# Interface mutations in a minibinder against a Colletotrichum protein

The target was a fungal N-terminal domain-containing protein from Colletotrichum, possibly represented here by a single domain.

Target sequence: MEAVSAAASVAGLLSVAGHVLNGLVKLNGFIQDLKEADERAQRLTAEAHLLSQTLLDFKSLLNTLDEKALDANRPFWVQHFAIFCSRLKDCNHDLDTWTESHRTGDGSSSKRRKIMDGMTNKKGRDISEMESKLARHRSQIVLDMNTINT

Starting minibinder, 93 residues: MSKEFLEKAKEIVEELKEAQEKGDKERIRELLKELNKLVAEIIQEVQEDFALLRIAAKLHFAAFFARRALEKGDPEELKRKIERLEELVKELE

Predicted starting complex, target first:
């Protein structure tokens, strides 16, 4: 089994966190084009905003870490950073899935794939569900930052 | 590259203030969309400068809230949101 440096783990975390930030900006772009569901869209945007600030706090914290201090307890940090990375990848997946689902229902080519009745109700549930997912991801990142600070 | 984005963001905010003084709602809407596009490009292209990323993210969401104030027809809230955008751009200087 190959050893993974704490610095490489931090670099991977910073990269995935950047991808999540880009995903949040894309999500907000789709929300800005919605004419309806103002309250649900507003709550989702507010949650995306809070998550983006938490992600930037997380990236800042990661960037302050001392490589020597991390290597003093390398197995602990490599294990925890891998867990944090997995959680961020889950968040990125949720964002990508949501964005792709809304992109394919938007274009003229996607009209041929419009198959299901009740798409309007599903769109509303998708917005509320995404808000909940983002809130859970933000809470988890706060816990991860607490782990780093202790 | 970040200086080019800063200068363009400053120009957009200056034009926003002028449009707001004139009550030109359609111009304000156009400028806010332009700012959102610019900032989204910065965020995608610049991942290493955390100070820039933080302000760019704040600009992106502040522009969204300014657009909502415009659509609501709340001129005092719109004024406050445009002032927030100006503050954020000054932090980049």
């Amino acid at each position: 089994m190959e050893a993974v440096s704490a610095a490489a783990s931090v670099a991977g975390l910073l990269s995935v966190a950047g991808h999540v930030l880009n995903g949040l900006v894309k999500l907000n772009g789709f929300i800005q084009d919605l004419k309806e569901a103002d309250e649900r869209a507003q709550r989702l945007t507010a949650e995306a905003h809070l998550l983006s600030q938490t992600l930037l706090d997380f990236k800042s914290l990661l960037n302050t870490l001392d490589e020597k201090a991390l290597d003093a307890n390398r197995p602990f940090w490599v294990q925890h950073f891998a867990i944090f990375c997995s959680r961020l990848k889950d968040c990125n997946h949720d964002l990508d899935t949501w964005t792709e689902s809304h992109r394919t229902g938007d274009g003229s080519s996607s009209k041929r794939r419009k198959i299901m009745d009740g798409m309007t109700n599903k769109k509303g549930r998708d917005i509320s569900e995404m808000e909940s997912k983002l809130a859970r991801h933000r809470s988890q990142i706060v816990l991860d930052m607490n782990t780093i600070n202790t | 590259m970040s200086k080019e984005f800063l200068e363009k963001a400053k120009e957009i905010v200056e034009e926003l203030k002028e449009a707001q003084e004139k009550g030109d709602k359609e111009r304000i809407r156009e400028l806010l969309k332009e700012l959102n596009k610019l900032v989204a490009e910065i965020i995608q292209e610049v991942q290493e400068d955390f100070a820039l990323l933080r302000i760019a993210a704040k600009l992106h969401f502040a522009a969204f809230f300014a657009r909502r104030a415009l659509e609501k027809g709340d001129p005092e809230e719109l004024k406050r949101k445009i002032e927030r955008l100006e503050e954020l751009v000054k932090e980049l200087e």

The site was largely helical, spanning target Leu21 to Gln32 and Gln42 to Asn63, with loop residues Leu34 and Ala37 between them. All structures and outcomes were computed, and none was confirmed by experiment. Each variant was built from and compared with the reference, meaning the best design at that point.

## 1. F61I

The F61I variant looked like a step backward in predicted binding and was not kept. The mutation replaced an aromatic ring on binder helix 3 with a smaller, branched side chain. Neither design could be placed reliably on the target, so contacts could not explain the result.

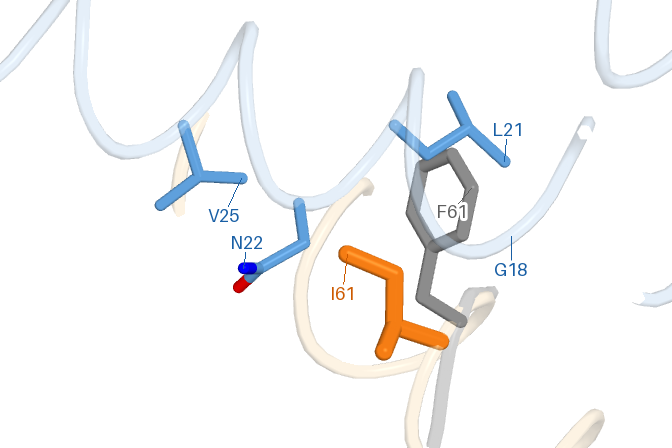
F61I near target Leu21, Asn22 and Val25, with the old binder overlaid on the new pose (old side chain gray, new orange, target residues blue). Only one of the repeated predictions is pictured each time, with dashes for its possible hydrogen bonds; some don't hold up in repeat predictions, and the text doesn't count them.

## 2. H60L and F64A

With H60L and F64A, predicted affinity rose sharply, and this variant became the reference. The binder now had a defined pose, with helix 3 setting Leu60 against target Val25 and Asn28, and Ala64 against target Gln32. Leucine plausibly suited the nonpolar valine, while removing the ring at position 64 may have let the helix approach. Their contributions were not separated.

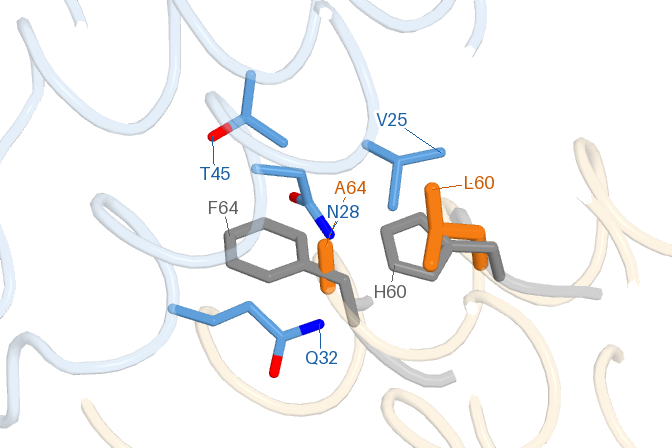
H60L and F64A with target Val25, Asn28, Gln32 and Thr45.

## 3. R68E

In a word, the prediction for R68E was better, and the mutation was carried forward. On helix 3, Arg68 had hydrogen-bonded to the backbone of target Leu34 and Glu36 and rested against Gln42. Glu68 kept only the Gln42 contact. Elsewhere, binder Gln47 gained a hydrogen bond to target Asn22, while binder Asn36 lost one to target Asn28. These exchanges did not clearly explain the gain.

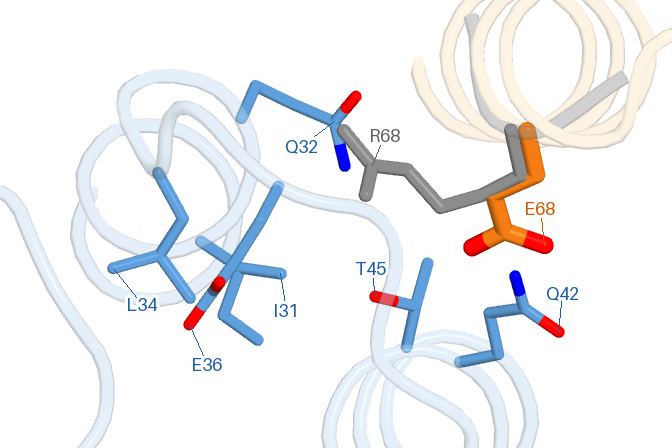
R68E with target Leu34, Glu36 and Gln42.

## 4. F50D and A57F

The computed effect of F50D and A57F was favorable for binding, and both helix 3 mutations entered the reference. Ala57 had only grazed the target, whereas Phe57 lay against its Leu21, Val25, Ser52 and Leu56, probably filling a mostly hydrophobic space. Binder position 50 traded packing against target Lys59 and Asn63 for a hydrogen bond to Asn63. Binder Gln44 also gained a hydrogen bond to target Asn22. Either mutation could have driven the improvement.

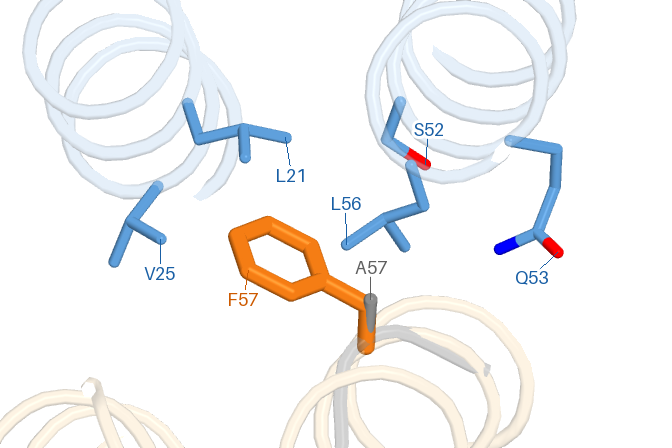
A57F with target Leu21, Val25, Ser52 and Leu56.

## 5. I43F and R54I

Relative to the reference, I43F with R54I gave a poorer predicted binder and was dropped. On helix 2, Phe43 extended the old contact with target Val25 to Leu21 and Asn22. On helix 3, Ile54 still touched target Leu56 but lacked arginine's hydrogen bond to that residue's backbone and its salt bridge to target Asp57. The polar losses may have outweighed the added packing.

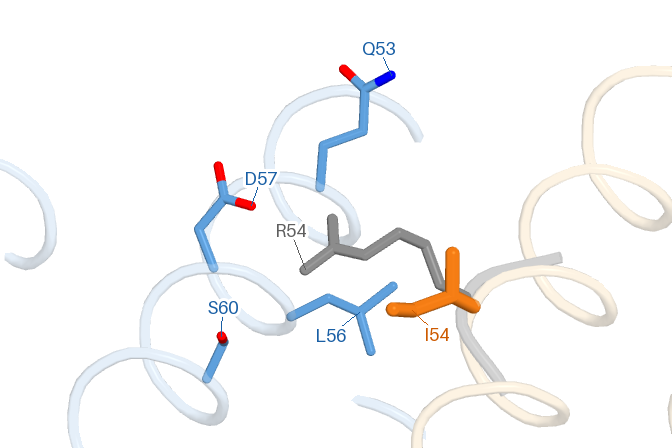
R54I with target Leu56 and Asp57.

## 6. F61E and A64L

The F61E and A64L variant looked like a setback in the predictions, leaving the reference unchanged. Binder Phe61 had lain across target Asn28, Thr45, Ala48 and His49, but Glu61 reached only His49. A carboxylate was probably a poor substitute for the broad nonpolar ring. Binder Leu64 met target Asn28, Ile31, Gln32 and Thr45 more fully than alanine had, though its bulk may also have been a cost.

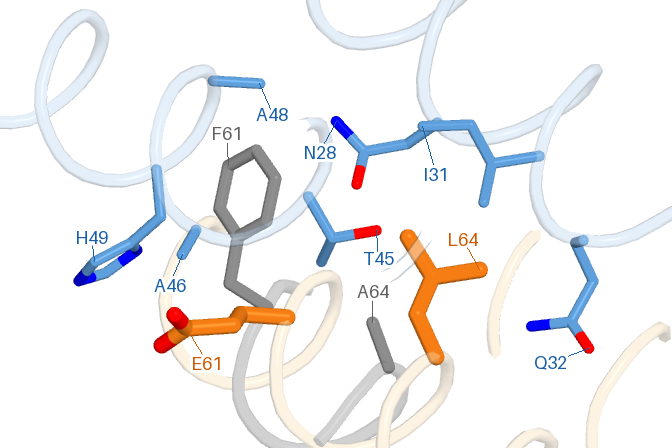
F61E and A64L with target Asn28, Gln32, Thr45 and His49.

## 7. L60Y and F65I

Predicted affinity went down with L60Y and F65I, and neither was retained. Binder Tyr60 preserved leucine's contacts and added hydrogen bonds to the backbone of target Val25 and Gly29. Further along helix 3, Ile65 made no lasting contact where Phe65 had met target Ala46 and His49. Losing that ring, or crowding at position 60, could have been responsible.

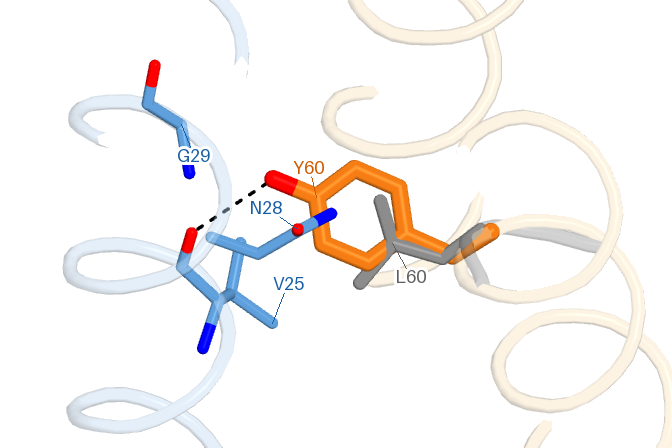
L60Y with target Val25, Asn28 and Gly29.

## 8. R54H and E68F

The prediction for R54H with E68F was best summed up as neutral, so the reference stood. Binder His54 stayed against target Leu56 and replaced the salt bridge to Asp57 with a hydrogen bond, perhaps preserving part of arginine's role. Binder Phe68 spread beyond target Gln42 to Ala37, Ala41 and Thr45. A gain at one position may have masked a loss at the other.

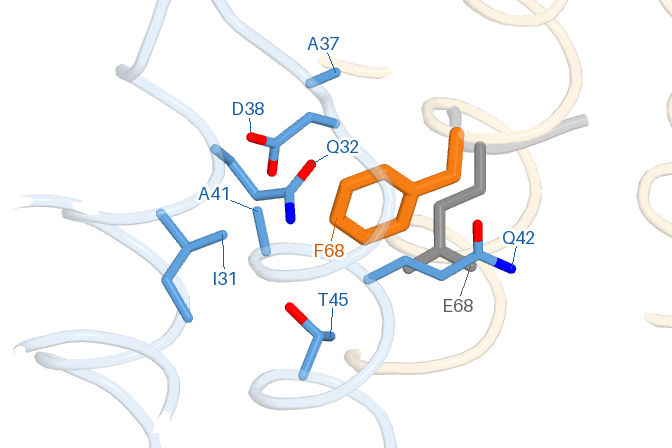
E68F with target Ala37, Ala41, Gln42 and Thr45.

## 9. N36Y and R67A

The modelled effect of N36Y and R67A was unfavorable for binding, and the pair was set aside. On helix 2, Asn36 had only brushed target Asn28, Gly29 and Gln32, where Tyr36 now packed and added hydrogen bonds. On helix 3, Ala67 lost arginine's hydrogen bonds to the backbone of target Gln32 and Leu34. Binder Ile43 and Gln47 also disengaged from target Val25 and Asn22, respectively, suggesting that the new contacts came at the expense of others.

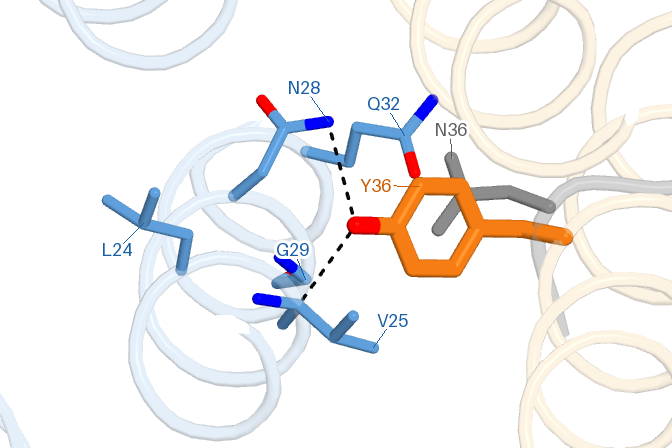
N36Y with target Val25, Asn28, Gly29 and Gln32.

## 10. R67M

Compared with the reference, R67M gave a roughly equivalent predicted binder and was not adopted. Binder Met67 merely skimmed target Gln32, giving up the same backbone hydrogen bonds as alanine had. Those bonds therefore appeared dispensable, and their loss alone was unlikely to explain variant 9.

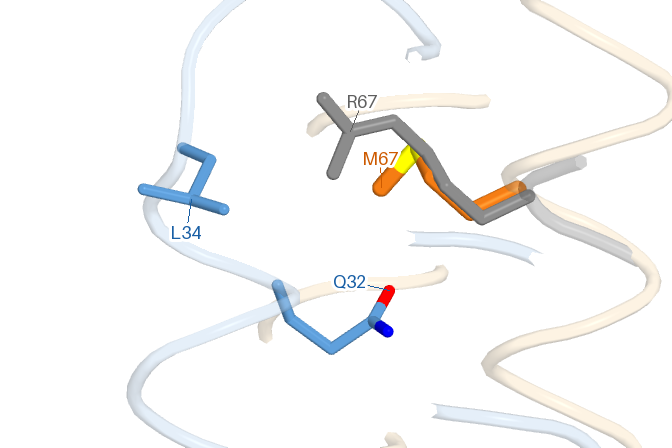
R67M with target Gln32 and Leu34.

## 11. N36S and F61Q

The N36S and F61Q variant looked like a large step backward in predicted binding and was discarded. Binder Ser36 gained a hydrogen bond to target Gln32, but Gln61 kept only target His49 among the ring's partners. As in variant 6, binder Phe57 also left target Leu56. Since glutamine is neutral, the shared problem was more likely lost aromatic packing than charge, although both variants carried a second mutation.

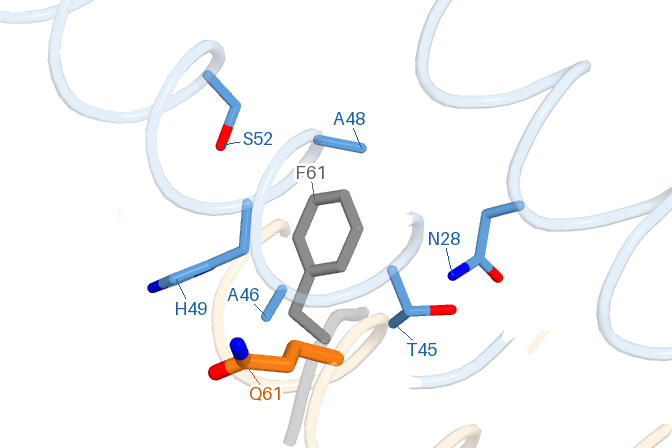
F61Q with target Asn28, Thr45, Ala48 and His49.

## 12. N36H and F57D

With N36H and F57D, computed affinity fell, and the reference was kept. Binder His36 settled against target Val25, Asn28 and Gly29, hydrogen-bonding to Asn28. Binder Asp57 hydrogen-bonded to target Ser52 and still touched Leu56, but no longer covered Leu21 or Val25. Placing a charge in this hydrophobic patch was probably costly.

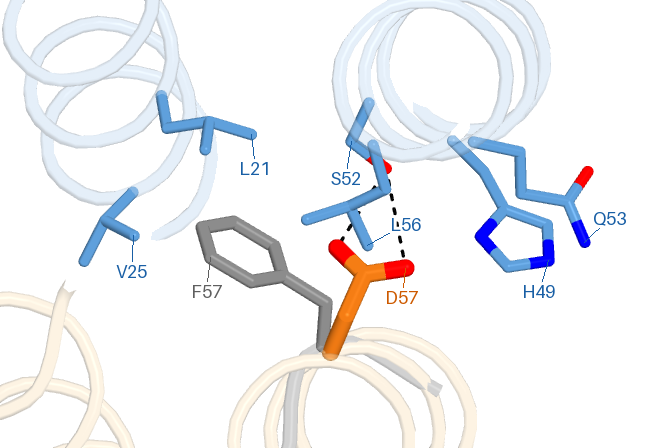
F57D with target Leu21, Val25, Ser52 and Leu56.

## 13. A40F and R54W

In short, A40F with R54W was predicted to be far worse, and it was not carried forward. On helix 2, Phe40 pressed against target Val25, which alanine had scarcely reached. Binder Trp54 lay against target Gln53 and Leu56 but lost the salt bridge to Asp57. Binder Ile43 also left target Val25, and binder Gln44 and Gln47 lost their hydrogen bonds to target Asn22. The added bulk may have displaced helix 2.

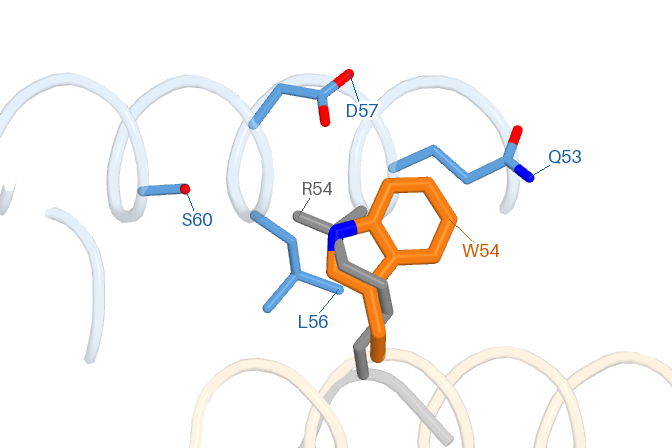
R54W with target Gln53, Leu56 and Asp57.

## 14. N36R and V46I

The predicted effect of N36R and V46I was neutral for binding, and neither helix 2 mutation was kept. Arg36 turned glancing contacts into packing against target Gly29 and Gln32 and formed a salt bridge with Asp33, perhaps too exposed to add much. Binder position 46 had no persistent target contact with either side chain.

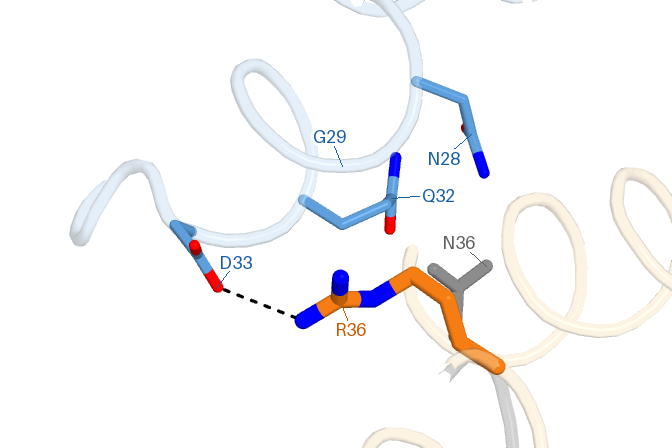
N36R with target Gly29, Gln32 and Asp33.

## 15. K58Y and L60N

Against the reference, K58Y with L60N gave a weaker predicted binder and was rejected. On helix 3, Lys58 had hardly reached target Gln53, whereas Tyr58 hydrogen-bonded to it and packed against both it and target His49. Binder Asn60 largely lost leucine's contact with target Val25 and Asn28, consistent with a preference for a nonpolar side chain there.

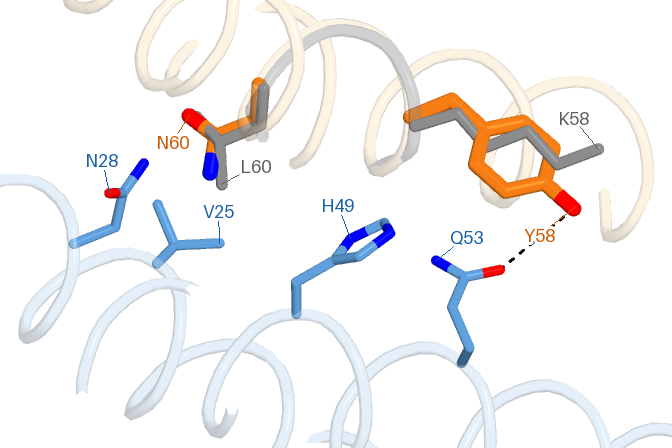
K58Y and L60N with target Val25, Asn28, His49 and Gln53.

## Final design and target preferences

The best design was variant 4, carrying F50D, A57F, H60L, F64A and R68E. It had a confidently modelled interface and was predicted to bind far better than the start.

Final sequence: MSKEFLEKAKEIVEELKEAQEKGDKERIRELLKELNKLVAEIIQEVQEDDALLRIAFKLLFAAAFAREALEKGDPEELKRKIERLEELVKELE

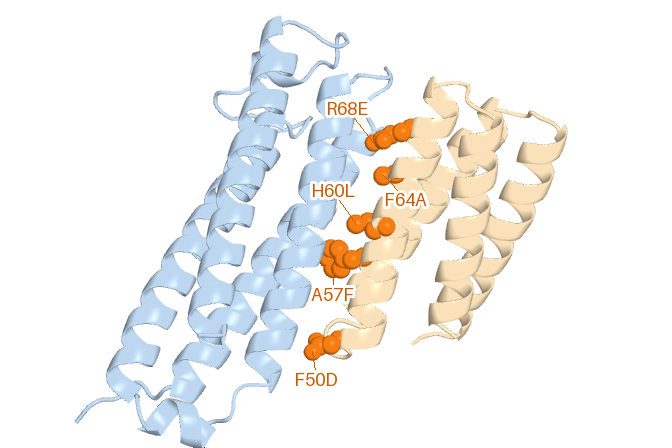
The final complex, with the target pale blue, the binder pale orange and side chains that differ from the start as orange spheres.

The predictions favored a hydrophobic face on binder helix 3: Phe57 on the target's Leu21, Val25 and Leu56 patch, Leu60 on its Val25 and Asn28, and Phe61 and Phe65 around its His49, with a small alanine at binder position 64. Polar contacts bordered this face, joining binder Arg54 to target Asp57, binder Asp50 to target Asn63, and binder Gln44 and Gln47 to target Asn22. Binder position 67 tolerated methionine, and position 68 favored glutamate over arginine.

The predictions disfavored variants with polar replacements at binder positions 57, 60 or 61, hydrophobic replacements at 54, or added rings at 36, 40 or 43 on helix 2. Most of these preferences were inferred from paired mutations. Overall, the predictions favored preserving the central packing and its polar border over adding contacts at the edges.